Student: The target is a MarR family transcriptional regulator from Methylobacterium.

Target sequence: MKPLSTASEPLAVHGGADEPSPALRLATFMPYRLNVLATVISEGLAQLYAERFLLDIPGWRVLATIGEFGEITAKSIGQHAHMNKVKVSRAVADLEARGWIERQQNPDDMRESFLTLTVEGQRNYREIVPLAHSYEARLRANLNEQEQQIFDLVIDKILASVSARETHEK

Starting minibinder: METREERRRKRIRRKLKEIYEELKRKMAENNGKEDLEKIYKRHLGDYEWYFERDGGDPSVQDVLPDIAELLAELKKRIDQ

Folding the sequences together gives this model.
Amino acid sequence: MKPLSTASEPLAVHGGADEPSPALRLATFMPYRLNVLATVISEGLAQLYAERFLLDIPGWRVLATIGEFGEITAKSIGQHAHMNKVKVSRAVADLEARGWIERQQNPDDMRESFLTLTVEGQRNYREIVPLAHSYEARLRANLNEQEQQIFDLVIDKILASVSARETHEK
Amino acid sequence: METREERRRKRIRRKLKEIYEELKRKMAENNGKEDLEKIYKRHLGDYEWYFERDGGDPSVQDVLPDIAELLAELKKRIDQ
């Protein structure tokens, strides 16, 4: 059986007789495609900051999350950036060791700390942000105005759909 | 209980005071023109960053005018 076979394709080259028909084709499976796209985009962005700031992708994601929210817990960083606890903890420790972030104990819950940028962290974040904006502009330049609007709309619709399932558990 | 916005304002004030004291200290310590230019560019960047966040509103960022005054004095030294 052929993975993408239609009745009108008599000489399909791949998916020969020795392979079963795949139940799932990754090339057209939206969750897989989005993951590949996000990975390639993240790696491309990292080319702009990694060597210059000695910062890896998890480090940038944590730094950017703190920069956006101003004050945030490690738990909330993991939720917003969709990073597991170990990756968040490692990135936080690295940024702390550099003196780019600082902790403030939460007076209302002594088991957690708020993370904020130091002056030095803010200075480094400020230098990376224009690079990130420039990279996004290059990606968007491949899209016309309608494509950009539809892309943003579709992203929002999909995100809202998957997020609504979590709120309905209650 | 202190709101998130109240904590934000306190944090910004502390960071601006830190920047002000750093700038004041470095102006007192450094007399070389090249060093002063580096100090100026760094702290101008700090000033612009915080100005952009709240439009320089003194009710939120009351230290910004003091930093601007030091930057103006530093610029005069550089241009001499």
């Amino acid at each position: 059986m052929k993975p993408l076979s239609t009745a009108s394709e008599p000489l399909a080259v791949h998916g020969g007789a020795d392979e079963p028909s795949p139940a799932l084709r990754l090339a057209t499976f939206m969750p897989y495609r989005l993951n590949v796209l996000a990975t390639v985009i993240s790696e491309g962005l990292a080319q702009l900051y990694a060597e210059r700031f000695l910062l890896d992708i998890p480090g940038w994601r944590v730094l950017a999350t703190i920069g956006e929210f101003g004050e945030i817990t490690a738990k909330s960083i993991g939720q917003h950036a969709h990073m597991n606890k170990v990756k968040v903890s490692r990135a936080v420790a690295d940024l702390e060791a550099r003196g780019w972030i600082e902790r403030q104990q939460n007076p209302d819950d002594m088991r957690e700390s708020f993370l904020t940028l130091t002056v030095e962290g803010q200075r480094n974040y400020r230098e990376i942000v224009p690079l990130a904006h420039s990279y996004e502009a290059r990606l968007r330049a491949n899209l016309n105005e309608q494509e950009q609007q539809i892309f943003d709309l579709v992203i929002d619709k999909i995100l809202a759909s998957v997020s609504a399932r979590e709120t309905h558990e209650k | 209980m202190e709101t998130r916005e109240e904590r934000r304002r306190k944090r910004i004030r502390r960071k601006l005071k830190e920047i002000y004291e750093e700038l004041k200290r470095k102006m007192a310590e450094n007399n070389g023109k090249e060093d002063l230019e580096k100090i100026y560019k760094r702290h101008l960047g700090d000033y612009e960053w915080y100005f952009e966040r709240d439009g320089g509103d003194p009710s939120v960022q009351d230290v910004l005018p003091d930093i601007a005054e030091l930057l103006a004095e530093l610029k005069k030294r550089i241009d001499q």

Tutor: Every structure here, and every rise, fall or lack of change in binding, is computed rather than measured.

Student: R53Q in the binder: good idea or bad idea for binding?

Tutor: Neither, really. Predicted binding holds steady. R53, in the binder's second helix, only grazes target G67, and glutamine finds no lasting partner, so there seems little to lose. The starting design remains our baseline, the best so far.

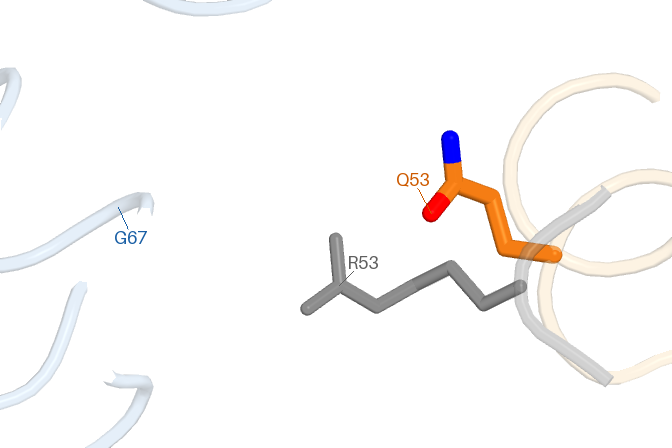
R53Q near target G67, with the old side chain gray, the new one orange and target residues blue. Throughout, dashed lines are the polar contacts of just the one model drawn; some don't hold up in repeat predictions, and the text doesn't count them.

Student: Is binding impaired by E22Y?

Tutor: Yes, severely, in the prediction. E22, in the binder's first helix, forms a salt bridge with target R123. Tyrosine replaces that negative charge with a bulky neutral ring, and the mutant has no reliable docked position. The lost charge pair is a likely cause, though bulk may contribute. E22 stays.

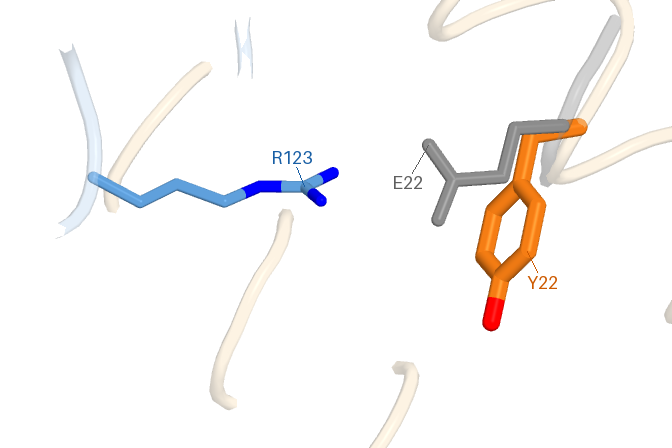
E22Y laid onto the baseline's pose, with target R123.

Student: Gain, loss or no change from R42E?

Tutor: A predicted gain. In the second helix, R42 rests against target R123, putting two positive charges together. Glutamate keeps the packing, forms a salt bridge with R123 and adds a backbone hydrogen bond with target R126. Binder H43 also picks up a hydrogen bond to R123. Relieving the repulsion probably helps, and R42E enters the baseline.

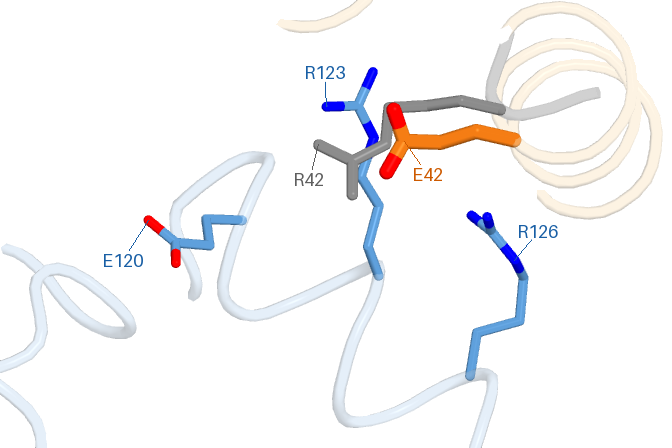
R42E with target E120, R123 and R126.

Student: Compare the I19T mutant with the baseline: which binds more tightly?

Tutor: The baseline, by a wide predicted margin. I19, in the first helix, packs against target V119, one hydrophobic side chain on another. Threonine is smaller and more polar, and only brushes V119 and target R123. That snug nonpolar contact appears important.

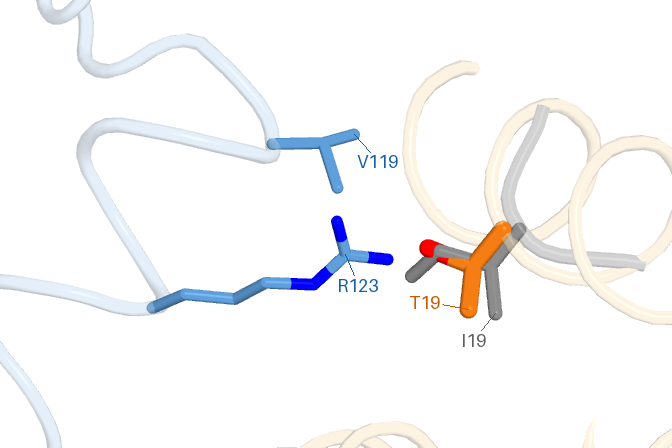
I19T with target V119 and R123.

Student: I'm deciding whether to order G45E. Does it bind better or worse than the baseline?

Tutor: Much worse, the prediction says. G45, in the second helix, lightly touches target R126. A glutamate beside an arginine sounds attractive, but the mutant has no dependable binding arrangement. Perhaps the close approach of this helix leaves too little room for the side chain.

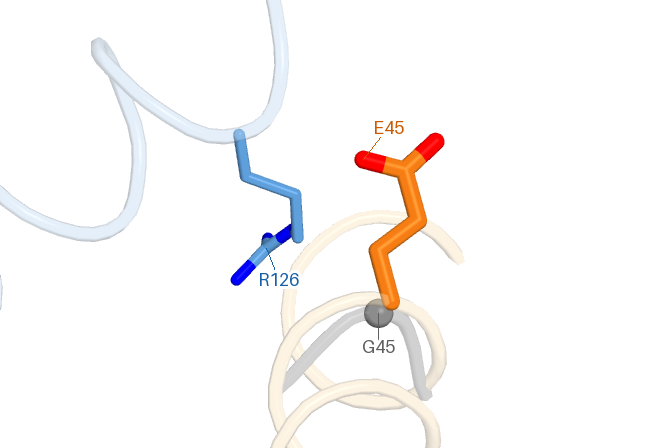
G45E laid onto the baseline's pose, with target R126.

Student: Is D46E a good idea or a bad one?

Tutor: A bad one; predicted binding drops sharply. D46, in the second helix, packs against target R123 and forms salt bridges with both R123 and target R126. Glutamate keeps the charge but is one carbon longer, and the modelled docking becomes uncertain. Aspartate's shorter reach may be what lets it engage both arginines.

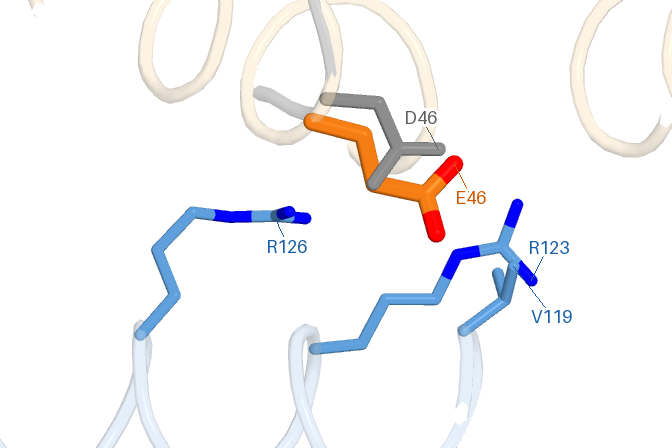
D46E laid onto the baseline's pose, with target V119, R123 and R126.

Student: Does E42G impair binding?

Tutor: Yes, predicted binding falls. Glycine keeps the backbone hydrogen bond with target R126 but loses both the packing and the salt bridge with target R123. The side chain seems to contribute, although glycine's flexibility could also unsettle the helix. The baseline keeps E42.

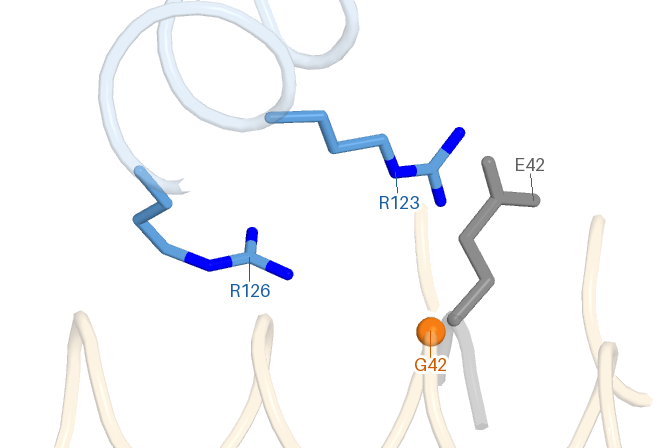
E42G with target R123 and R126.

Student: What about R14E: gain, loss or no change?

Tutor: A large predicted loss. R14, in the first helix, forms a salt bridge with E102 on a target strand. Reversing the charge would put two acids face to face, which plausibly explains why no convincing complex emerges.

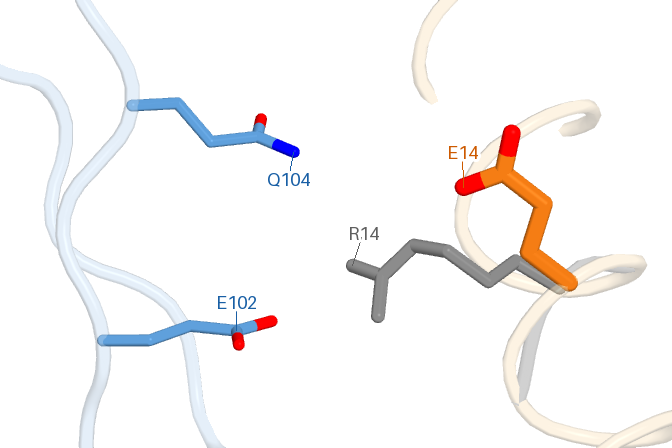
R14E laid onto the baseline's pose, with target E102 and Q104.

Student: Which binds more tightly, the I19F mutant or the baseline?

Tutor: The baseline is predicted to, by far. Phenylalanine is hydrophobic, but it puts a broad, rigid ring where isoleucine fits against target V119, and the mutant cannot be placed with confidence. Together with I19T, this suggests that size and shape matter as well as greasiness.

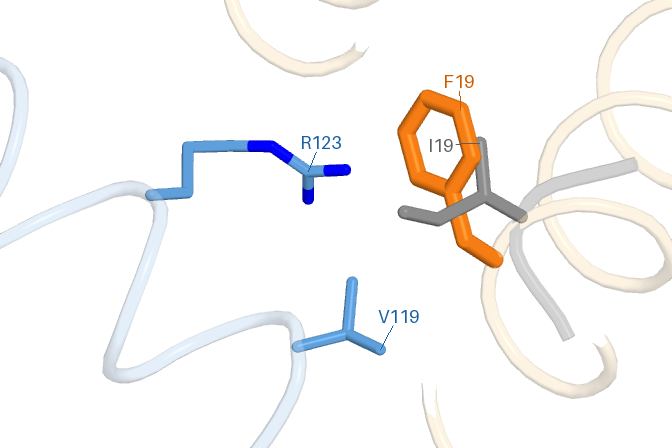
I19F with target V119 and R123.

Student: If I order R7E+Y50N, should I expect better or worse binding?

Tutor: Expect far worse. R7, in the first helix, forms a salt bridge with target E71 and packs against target F114. Y50, in the second, only skims target Q122. With both replaced, there is no trustworthy docked structure. Charge reversal beside E71 is the natural suspect, but neither substitution appears alone, so the blame can't be assigned.

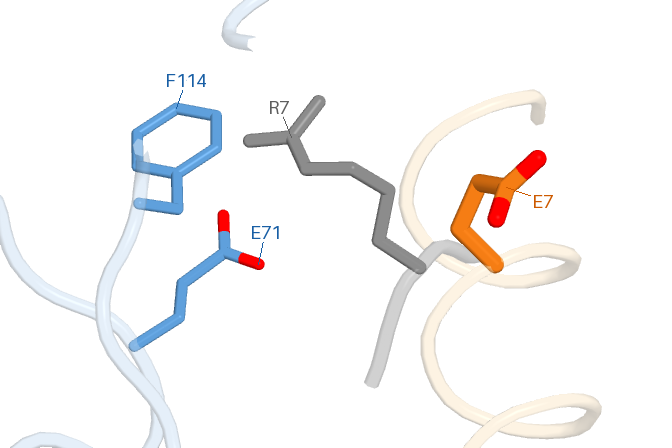
The R7E substitution laid onto the baseline's pose, with target E71 and F114.

Student: K15E: good or bad for binding?

Tutor: Good; predicted affinity rises. K15, in the first helix, hydrogen-bonds to the backbone of target L117 and packs against target V119. Glutamate keeps the packing and trades that bond for one to target Q122. Binder Y50 also gains a hydrogen bond to Q122, while binder W49 stops packing against it.

Student: Does the new negative charge suit its surroundings?

Tutor: Not obviously, since it lies near target E102. The new bonds to Q122 may outweigh that repulsion, or shedding lysine's charge may help, but the contacts don't settle it. K15E joins R42E in the baseline.

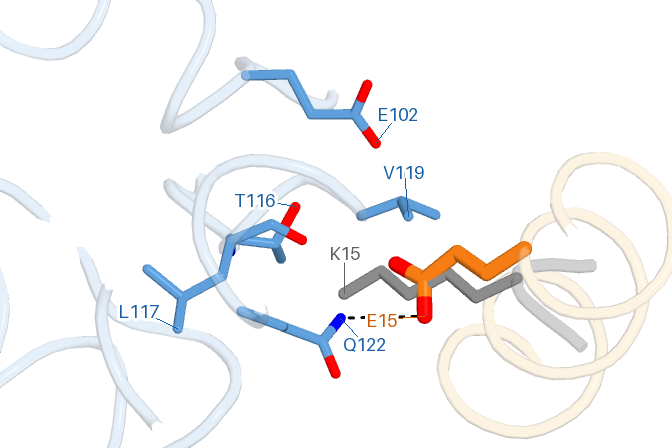
K15E with target E102, T116, L117, V119 and Q122.

Student: Is binding impaired by E15Q+N31K?

Tutor: Not at all; it's predicted to be enhanced. Neutral Q15 removes the like-charge pairing with target E102, still packs against target V119, and hydrogen-bonds to the backbone of target L117 instead of to target Q122. Binder W49 and Y50 lose their hydrogen bonds to Q122, but binder D46 gains one and W49 packs against it again. Binder R7 adds packing against target Q104.

Position 31, in a binder loop, has no persistent target contact as either asparagine or lysine. That makes E15Q the likelier contributor, though the pair doesn't isolate it. Both substitutions are carried forward.

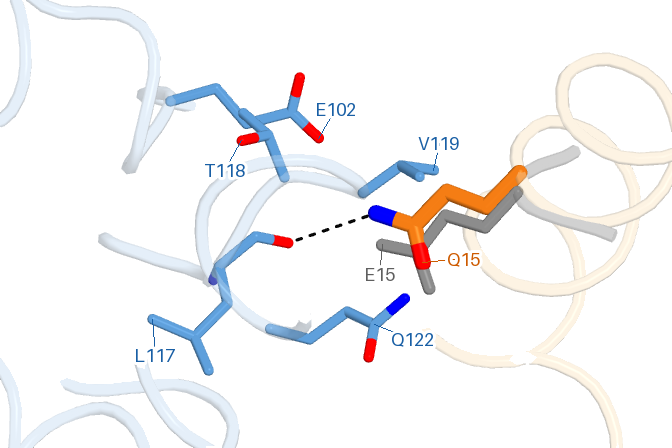
The E15Q substitution with target E102, L117, T118, V119 and Q122.

Student: Gain, loss or no change from E42Q+D46E?

Tutor: A computed loss. Q42 keeps the backbone hydrogen bond with target R126 but neither packs against target R123 nor forms a salt bridge with it. E46 holds on to R123, yet loses aspartate's salt bridge to R126 and hydrogen bond to target Q122. This fits the earlier drop with D46E alone, but either substitution could contribute here. The baseline stands.

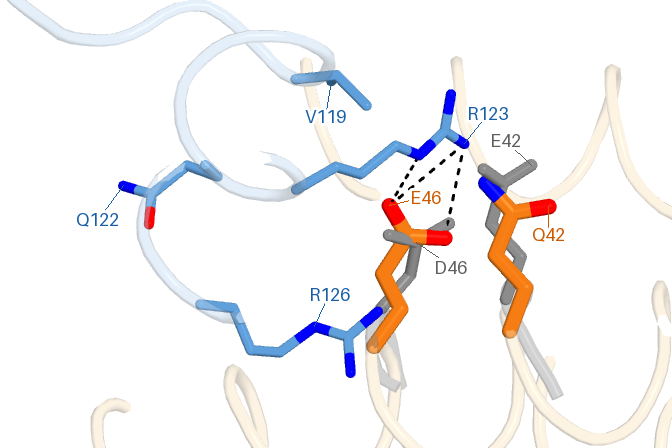
E42Q+D46E with target V119, Q122, R123 and R126.

Student: Compare E42V with the baseline: which holds the target more tightly?

Tutor: Neither; they look equivalent in the prediction. Valine gives up the salt bridge but keeps the packing against target R123 and the backbone hydrogen bond with target R126. Since glycine fares worse, and arginine does too, position 42 seems to need a side chain that packs against R123 without repelling it. The salt bridge looks dispensable. With no gain, E42 stays.

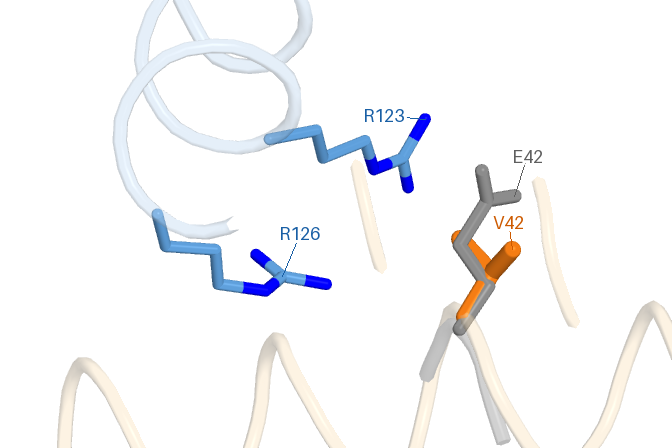
E42V with target R123 and R126.

Student: I'm weighing an order for E2F. Better or worse than the baseline?

Tutor: About the same, as modelled. E2, in the loop at the binder's N-terminus, hydrogen-bonds to target Q104, while phenylalanine makes no lasting contact. A bond from a potentially mobile chain end probably adds little. The baseline is unchanged.

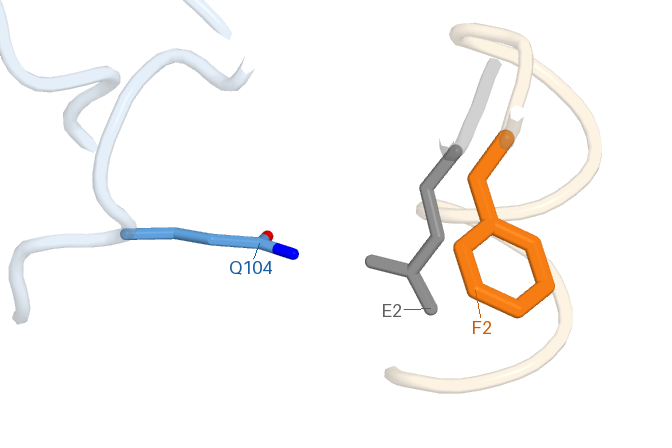
E2F with target Q104.

Student: And I19M, good idea or bad idea?

Tutor: Bad idea; predicted binding falls steeply. Methionine is nonpolar but unbranched and flexible, and it doesn't maintain isoleucine's contact with target V119. Binder E18 also loses its packing against V119, binder E22 its salt bridge to target R123, and binder E42 its backbone hydrogen bond with target R126. Isoleucine's shape may help seat this whole region, which would fit the threonine and phenylalanine results too.

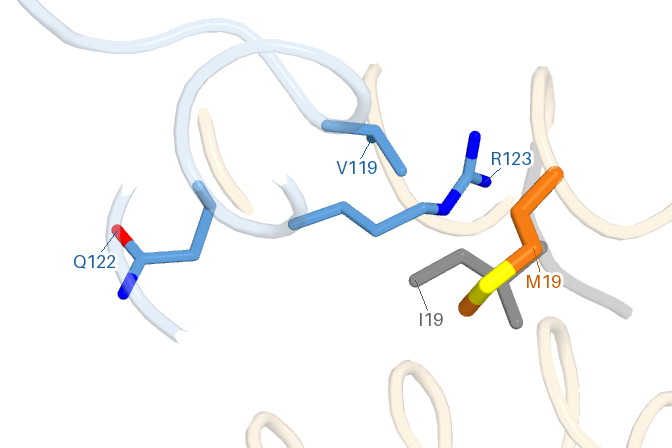
I19M with target V119, Q122 and R123.

Student: Which design comes out best overall?

Tutor: The one carrying K15Q+N31K+R42E relative to the start. It is predicted to bind far better than the starting design, with a confidently modelled interface.

Final sequence: METREERRRKRIRRQLKEIYEELKRKMAENKGKEDLEKIYKEHLGDYEWYFERDGGDPSVQDVLPDIAELLAELKKRIDQ

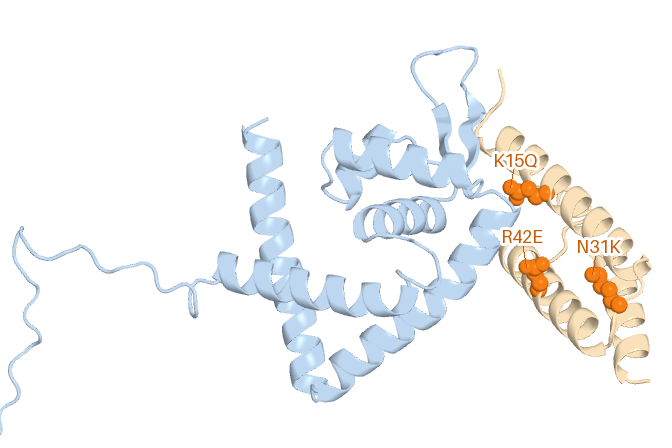
The final complex, with the target pale blue, the binder pale orange and side chains that differ from the start as orange spheres.

Student: So what does this target want from a binder?

Tutor: The predictions favor a first helix with basic residues at one end, a fitted hydrophobic contact further along, and then an acid. Binder R7 and R11 pair with target E71, and binder R14 with target E102, while binder R4 hydrogen-bonds to the backbone of target F69 and E71. Of these, only R14 is changed on its own. Around target V119, they favor isoleucine at binder position 19, beside E18 and a Q15 that also reaches the target's L117 backbone.

Target R123 and R126 call for acidic partners: glutamate at binder position 22 and the shorter aspartate at 46. Binder position 42 can be glutamate or valine, provided it packs against R123, and glycine is favored over glutamate at 45. Binder W49 lies against target Q122, Y125 and R126, though no mutant tests it. Binder positions 2 and 53 tolerate the substitutions tried.

The predictions argue against arginine or glycine at binder position 42, an acid at 14, tyrosine at 22, and even conservative-looking swaps at 19 and 46, where exact fit seems to matter as much as chemistry.